Interviewer: The target is an ArnR1-like winged helix-turn-helix domain-containing protein from Spirosoma: MIITFAQYCILTATYNGATASEVQCKTTLNPLMINFYLNELLKSGFVMIVEQKNTEPLRYEVSELGLIYIEDYERANPELVIRRATYEAGKQ

The starting antibody Fv is: VH: EVQLVESGGDLVKPGGSLKLSCAASGFTFSDSSMSWVRQTPDKRLEWVATITSLRSRTYYPDTVKGRFTISRDNAKNTLYLQMSSLKSEDTAMYYCTRRVIETDHNYRPMDYWGQGTSVTVSS VL: NIMMTQSPSSLAVSAGEKVTMNCKSSQSLVQGYYGNNRLAWYQQKPGQSPKLLIYWASTRESGVPDRFTGSGSGTDFTLTISSVQTEDLAVYYCHQSYNERHLTFGGGTKLEIK

Folding the sequences together gives this model.
Amino acid sequence: MIITFAQYCILTATYNGATASEVQCKTTLNPLMINFYLNELLKSGFVMIVEQKNTEPLRYEVSELGLIYIEDYERANPELVIRRATYEAGKQ
Amino acid sequence: EVQLVESGGDLVKPGGSLKLSCAASGFTFSDSSMSWVRQTPDKRLEWVATITSLRSRTYYPDTVKGRFTISRDNAKNTLYLQMSSLKSEDTAMYYCTRRVIETDHNYRPMDYWGQGTSVTVSS
Amino acid sequence: NIMMTQSPSSLAVSAGEKVTMNCKSSQSLVQGYYGNNRLAWYQQKPGQSPKLLIYWASTRESGVPDRFTGSGSGTDFTLTISSVQTEDLAVYYCHQSYNERHLTFGGGTKLEIK
Repeated sequence: MIITFAQYCILTATYNGATASEVQCKTTLNPLMINFYLNELLKSGFVMIVEQKNTEPLRYEVSELGLIYIEDYERANPELVIRRATYEAGKQ
Repeated sequence: EVQLVESGGDLVKPGGSLKLSCAASGFTFSDSSMSWVRQTPDKRLEWVATITSLRSRTYYPDTVKGRFTISRDNAKNTLYLQMSSLKSEDTAMYYCTRRVIETDHNYRPMDYWGQGTSVTVSS
Repeated sequence: NIMMTQSPSSLAVSAGEKVTMNCKSSQSLVQGYYGNNRLAWYQQKPGQSPKLLIYWASTRESGVPDRFTGSGSGTDFTLTISSVQTEDLAVYYCHQSYNERHLTFGGGTKLEIK
């Protein structure tokens, strides 16, 4: 199974946990569709819920399965791997 | 043949520290997520730590978080559990387990367990 | 966290009899593209480590006799042994792997042979 670019963006945005609002800020995706995408990824087991308190927004984190699909997507799109490595190095 | 051999279990006093090891063979260790599961004297099974194959993410229940540290050395095919601030409630048989993420969409559960190493925390 | 409740806590049967034991989870364990239940059954014989019997609620692990049958979906699961043998003396545990951040086990069902 091959994930879409939208799914890839959301999965990478949730590496260290993110709320739907944080995913919206980290991606260029249609903000009206963010909750739909997150719910579909949750059902598929590609993301998981980290915290579930009644008064706090849900936080999503990419699952171990989701990490496999990120790696497969990046393997098929090596230009993304180069840009990510550059971004990560710049943060340090 | 898959093998998991735990070692390092001992008798320790409350507040003490202990490091458990698990030597793995017969499979590609770096491709597997690894866990420690303990069995208390009342025969209950309690998960105590996981380290994933990808990104080496670690997870712990609140009962051991901050006291236990799981780690792995893929070059030595060895899993570790560093335990500190030990309590009598930590008395258990400690098992090393593996899980392989199989196929596009399916996790398999822990499919191999070692023989365990015994930890006793007593005055 | 997902609570796993097993019943009964123990039972005793004669060899050749049918045994049924139950496991309930506090939430649905259905997950993924294929809709598999993230539920496993383990067998622990005296003096041994746990051994995987059933995964995805109903799939037997390799080498497991076909007298062991897993069934159920969602929150209610059953392990059935169609004709119990003396070597089936063990404690049986259910286990959920739906939440990879917090794995849990049922309390176990002890099976004794009269």

Where do they meet?

Designer: Around the target's helical E64, L65, L67 and I68 and its strand residues M48, V50 and E61. Heavy-chain S33, T52, R99, I101 and Y107 surround target E64, while heavy-chain R57 and light-chain R101 form salt bridges with target E61. Numbering is sequential along each chain. Every structure and binding outcome here is a computed prediction, not a measurement.

Interviewer: Is the candidate with heavy-chain Y59W and I101Y predicted to be the better binder?

Designer: No, it is predicted worse. Y59 in CDR-H2 grazes target M48 and E61, and I101 in CDR-H3 rests against target E64 and I68. Both swaps add bulk, which may crowd the site, but no reliable pose emerges to show it.

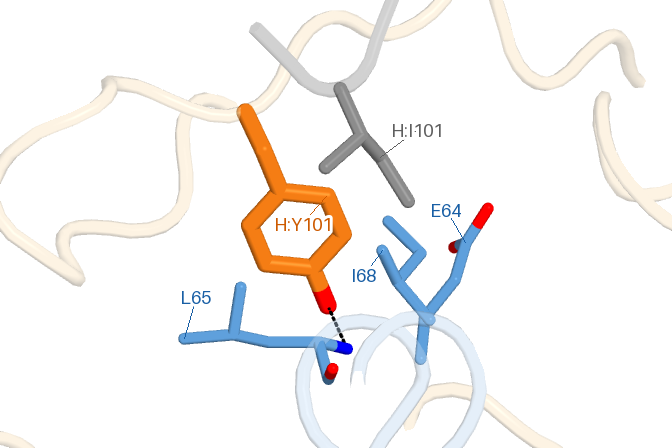
Heavy-chain I101Y near target E64, L65 and I68, with the old side chain gray, the new one orange and target residues blue. In every panel, a dashed line is a polar contact in that particular model; some don't hold up in repeat predictions, and the text doesn't count them.

Interviewer: Does heavy-chain H105S with light-chain G32K lose affinity?

Designer: Yes, the prediction is for weaker binding. H105 in CDR-H3 only brushes target M1, L65 and Y69, while G32 in CDR-L1 hydrogen-bonds to target K43, backbone to backbone. A lysine beside K43 might be repelled, but the pose is too uncertain to say.

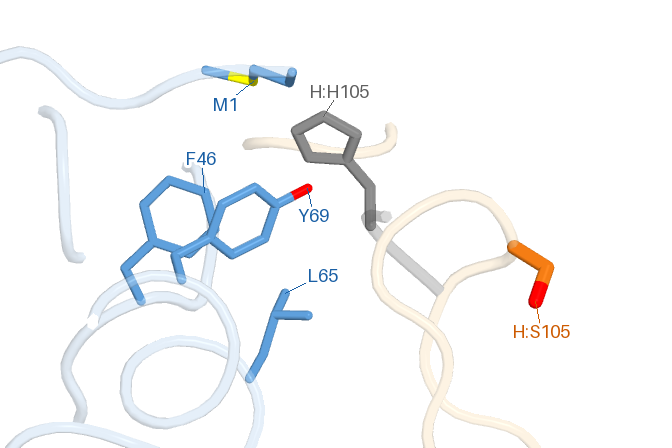
Heavy-chain H105S laid onto the earlier pose, near target M1, L65 and Y69.

Interviewer: Would light-chain R101A disrupt binding?

Designer: No, it enhances predicted binding and becomes the current lead. This CDR-L3 position gives up its salt bridge to target E61, yet alanine still packs against target M48 and V50. The backbones of heavy-chain S53 and L54 gain hydrogen bonds to target E64, though some heavy-chain packing is lost. The smaller residue may let the antibody settle more favorably.

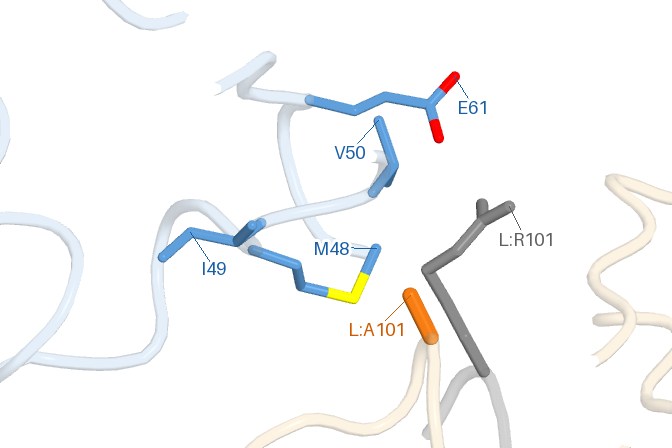
Light-chain R101A beside target M48, V50 and E61.

Interviewer: Is heavy-chain S33H with light-chain Y98V expected to bind better?

Designer: No, far worse, with no dependable pose. S33 in CDR-H1 hydrogen-bonds to target E64, whereas Y98 in CDR-L3 hardly reaches target L42 and K43. Histidine may be too large to replace that hydroxyl, though the swaps are not separated.

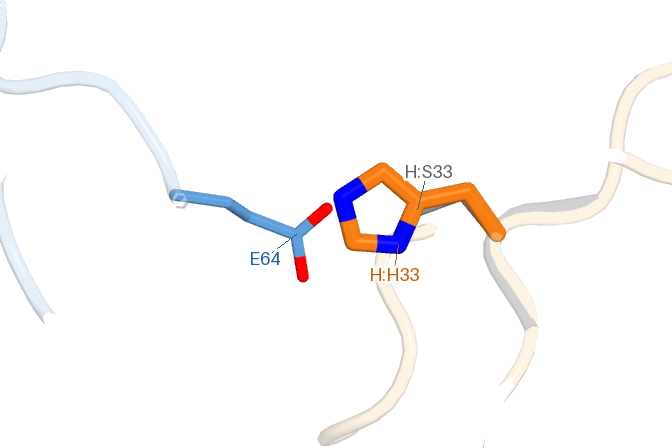
Heavy-chain S33H laid onto the earlier pose, beside target E64.

Interviewer: Do heavy-chain H105G and light-chain Q31Y cost affinity?

Designer: Yes, modelled affinity falls. Glycine surrenders the histidine's packing on target L65 and Y69. In CDR-L1, the tyrosine hydrogen-bonds to the target backbone at G45 instead of L42. Heavy-chain R55 gains a salt bridge to target E71, but heavy-chain S53 loses its bond to target E64, so the trade may be a poor one.

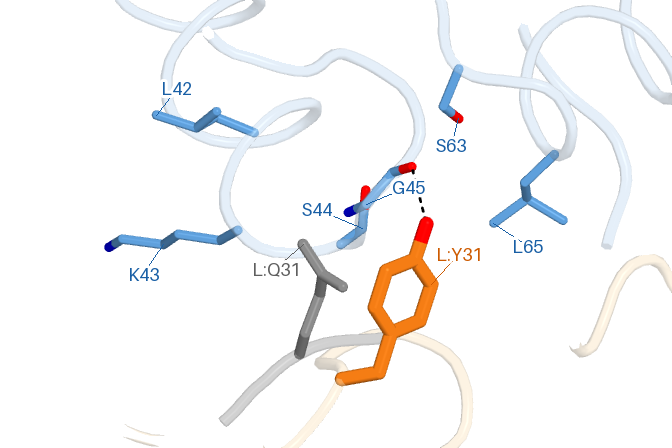
Light-chain Q31Y near target L42, K43 and G45.

Interviewer: Would heavy-chain H105E alone disturb binding?

Designer: No, predicted binding looks undisturbed, and the current lead stays. Glutamate makes no lasting contact with the target, which suggests that the histidine's packing on L65 and Y69 contributes little.

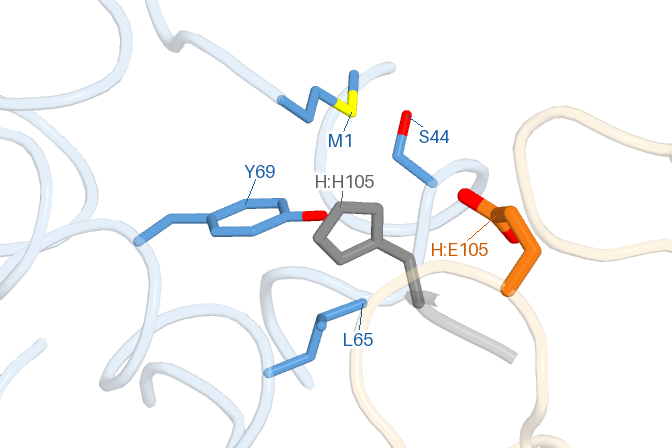
Heavy-chain H105E near target M1, L65 and Y69.

Interviewer: Is the candidate with heavy-chain H105R and Y107Q predicted to be better?

Designer: Yes, and it becomes the current lead. Arginine packs against target M1 and Y69 and hydrogen-bonds to Y69. Glutamine merely brushes target L65, where the tyrosine has both packing and a hydrogen bond to the backbone. Arginine's reach plausibly helps, but the gain belongs to the pair.

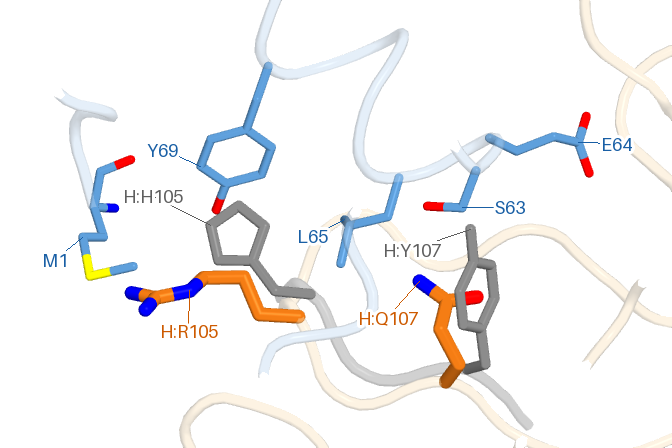
Heavy-chain H105R and Y107Q near target M1, L65 and Y69.

Interviewer: Does heavy-chain T52N with light-chain A101K lose affinity?

Designer: Yes, a large loss is predicted, and the pose becomes unreliable. T52 in CDR-H2 lies against target E64, and A101 against target M48 and V50. Lysine restores a long, positive side chain where removing one helps, although the asparagine could also be responsible.

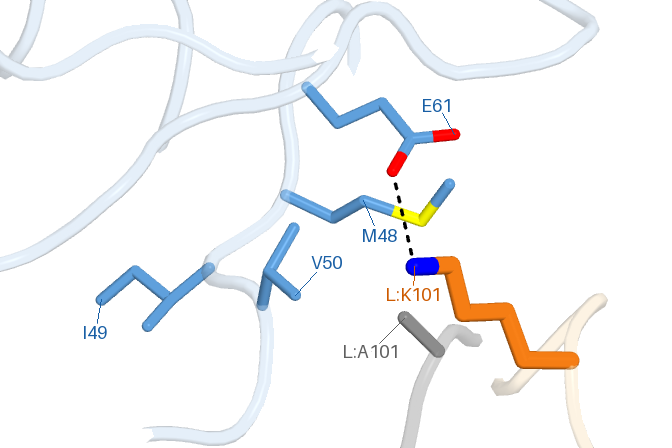
Light-chain A101K beside target M48, V50 and E61.

Interviewer: Would heavy-chain S53T and Y59R disrupt binding?

Designer: Yes, in the model they do. In the current lead, Y59 covers target M48, V50 and E61 and hydrogen-bonds to E61. Arginine offers only a salt bridge to E61, which may not repay the lost ring. Threonine also loses serine's backbone hydrogen bond to target E64.

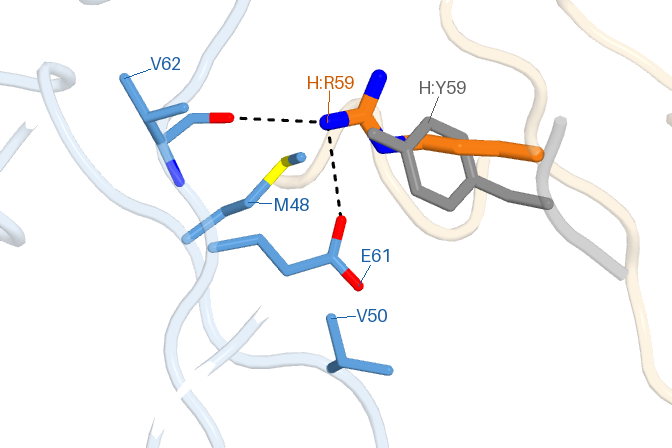
Heavy-chain Y59R beside target M48, V50 and E61.

Interviewer: Is heavy-chain Y59R with light-chain N99F predicted to bind better?

Designer: No, much worse. Arginine again trades packing for a salt bridge. In CDR-L3, phenylalanine cannot reproduce the asparagine's hydrogen bond to the backbone of target I49, and heavy-chain L54 loses its hold on target E64. Both swaps may weaken the grip on the target's strands.

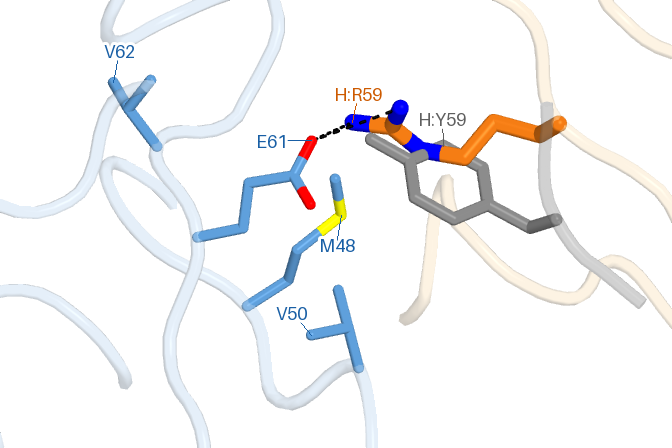
Heavy-chain Y59R near target M48, V50, E61 and V62.

Interviewer: Do light-chain Y98A and E100R cost affinity?

Designer: Yes, computed affinity drops sharply, with no trustworthy pose. Y98 only skims target L42 and K43, and E100 skims target M48, so their contacts do not explain it. They might instead support the shape of CDR-L3.

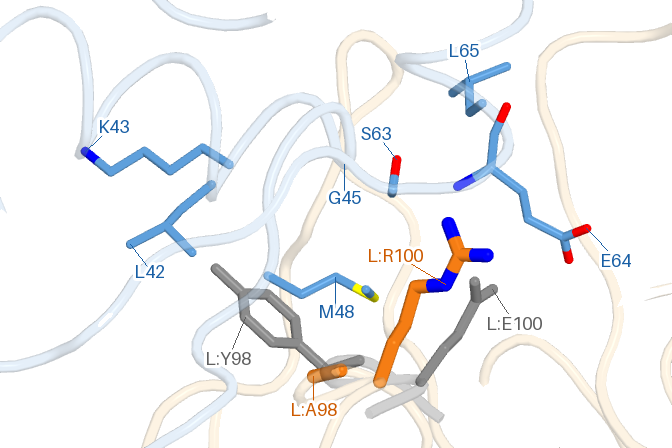
Light-chain E100R and Y98A laid onto the earlier pose, near target L42, K43, M48 and E64.

Interviewer: Would light-chain E100Y with A101K disrupt binding?

Designer: Yes, severely, according to the prediction. Tyrosine packs against target M48, S63, E64 and L67, and lysine forms a salt bridge with target E61. But the pose shifts, and heavy-chain T52, S53 and L54 lose contacts with target E64. The new interactions seem to come at the expense of more valuable ones.

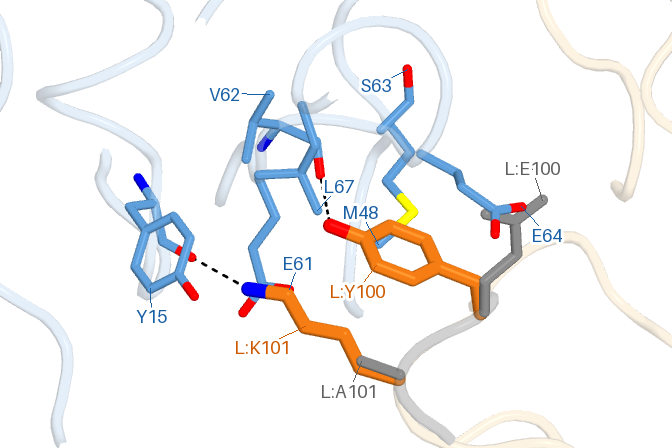
Light-chain E100Y and A101K near target M48, E61 and E64, with the old binder laid onto the new pose.

Interviewer: Is light-chain G32L with N99S expected to be the better binder?

Designer: No, far worse. Leucine keeps the backbone bond to target K43 and adds packing there, but serine loses the bond to target I49, perhaps because it is too short. Heavy-chain Y59 also loses its packing on target V50 and E61.

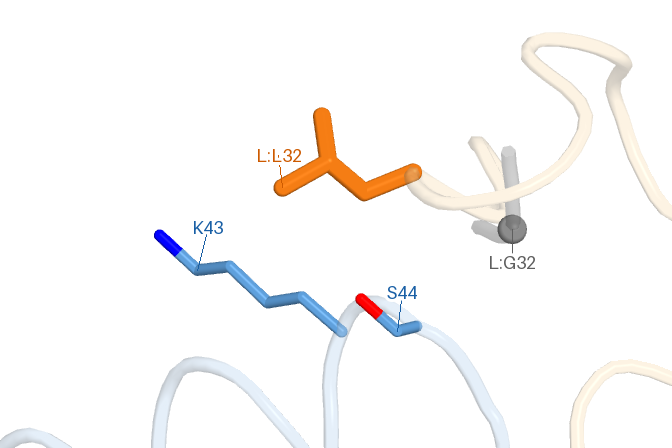
Light-chain G32L beside target K43 and S44.

Interviewer: Does heavy-chain R57Y lose affinity?

Designer: Yes, the predicted loss is large, and no convincing pose remains. This CDR-H2 arginine forms a salt bridge with target E61 and hydrogen-bonds to the backbones of target Y15 and V62. A rigid, neutral ring cannot supply that network and may not fit the space.

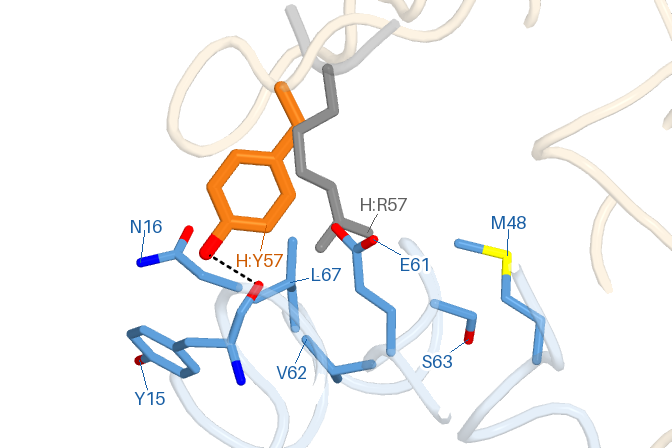
Heavy-chain R57Y near target Y15, E61 and V62.

Interviewer: Would heavy-chain R57S with I101V disrupt binding?

Designer: No, predicted binding improves, making this the current lead. Serine only grazes target E61, and valine loosens the packing on target E64. Heavy-chain R55 takes over the bonds to target E61 and the Y15 backbone. At target E64, heavy-chain S53 gains a hydrogen bond while heavy-chain R99 loses its salt bridge. So R57 is replaceable, perhaps because serine leaves room for R55 and tyrosine does not, though the valine may share the credit.

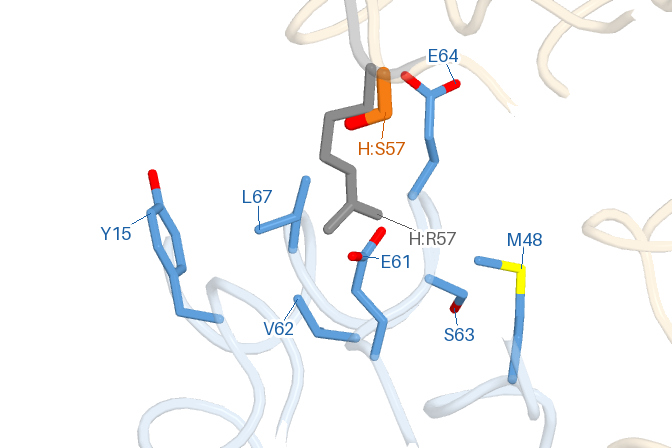
Heavy-chain R57S near target Y15, E61 and V62.

Interviewer: Is heavy-chain L54T predicted to bind better?

Designer: No, it is predicted comparable, so the current lead stands. Threonine keeps the backbone bond to target E64, adds a side-chain bond, and packs on target L67 instead of E64 and I68. Heavy-chain S53 loses its backbone bond to E64, so the changes may cancel.

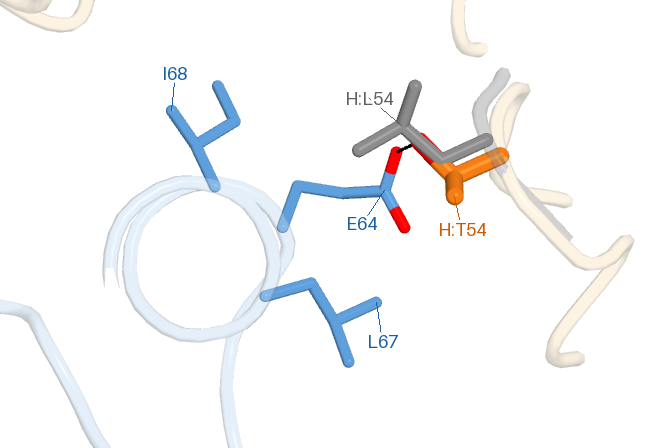
Heavy-chain L54T beside target E64, L67 and I68.

Interviewer: Do heavy-chain Y59F and Q107L cost affinity?

Designer: Yes, a great deal in the model. Phenylalanine lacks the hydroxyl that bonds to target E61 and loses contact with target V50. Leucine packs on target E64, whereas glutamine lies against L65. The pose shifts, and heavy-chain S53 and L54 lose their hydrogen bonds to E64. Either swap could drive that, as both remove polar groups near target glutamates.

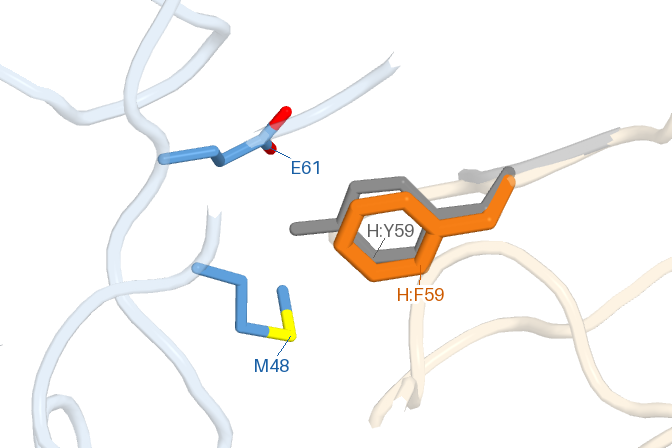
Heavy-chain Y59F beside target M48 and E61, with the old binder laid onto the new pose.

Interviewer: Would heavy-chain S53G with light-chain N99S disrupt binding?

Designer: Yes, predicted binding is badly disrupted, and the pose moves. Glycine keeps the backbone bond to target E64 but has no hydroxyl to add to it, and the new serine lets go of target I49. Losing polar anchors on both chains probably explains the movement.

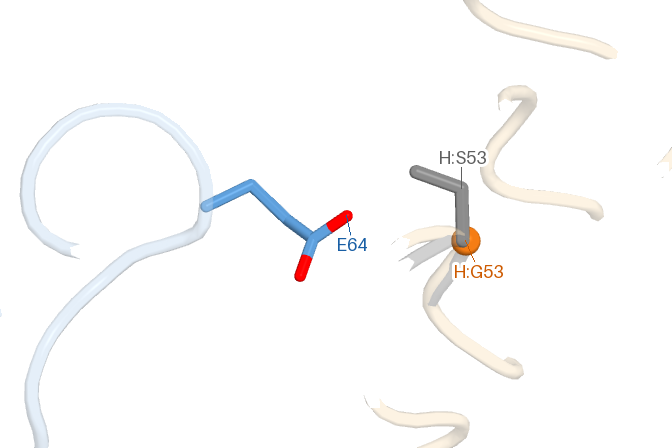
Heavy-chain S53G beside target E64, with the old binder laid onto the new pose.

Interviewer: Which design comes out best overall?

Designer: The one carrying light-chain R101A and heavy-chain R57S, I101V, H105R and Y107Q. It is predicted to bind far better than the start, with a confidently modelled interface. Its sequence is: VH: EVQLVESGGDLVKPGGSLKLSCAASGFTFSDSSMSWVRQTPDKRLEWVATITSLRSSTYYPDTVKGRFTISRDNAKNTLYLQMSSLKSEDTAMYYCTRRVVETDRNQRPMDYWGQGTSVTVSS VL: NIMMTQSPSSLAVSAGEKVTMNCKSSQSLVQGYYGNNRLAWYQQKPGQSPKLLIYWASTRESGVPDRFTGSGSGTDFTLTISSVQTEDLAVYYCHQSYNEAHLTFGGGTKLEIK

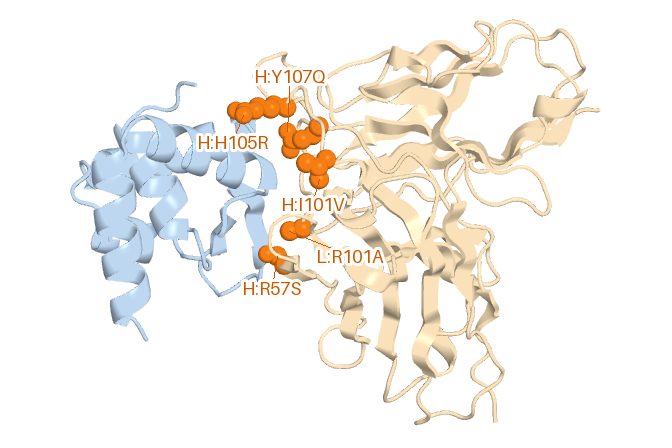
The final complex, with the target pale blue, the binder pale orange and side chains that differ from the start as orange spheres.

Interviewer: What does this target want from a binder?

Designer: The predictions favor a ring of hydrogen-bond donors around target E64, supplied by small hydroxyl side chains at heavy-chain S33, T52 and S53 and the backbones of S53 and L54. Position 54 accepts leucine or threonine. Target E61 pairs with heavy-chain R55 and the hydroxyl of heavy-chain Y59, whose ring covers target M48 and V50 alongside a small light-chain A101.

At the edges, they favor heavy-chain R105 lying along target L65, I68 and Y69 and forming a salt bridge with D72, with polar heavy-chain Q107 against L65. Light-chain Q31, G32 and N99 hold the target backbone at L42, K43 and I49.

They disfavor tyrosine at heavy-chain 57 and long, positive side chains at light-chain 101. Every candidate replacing heavy-chain Y59 or light-chain N99 also fares worse, though always with a second swap present. Above all, the predictions argue against adding bulk or salt bridges at the cost of the hydrogen bonds around target E64.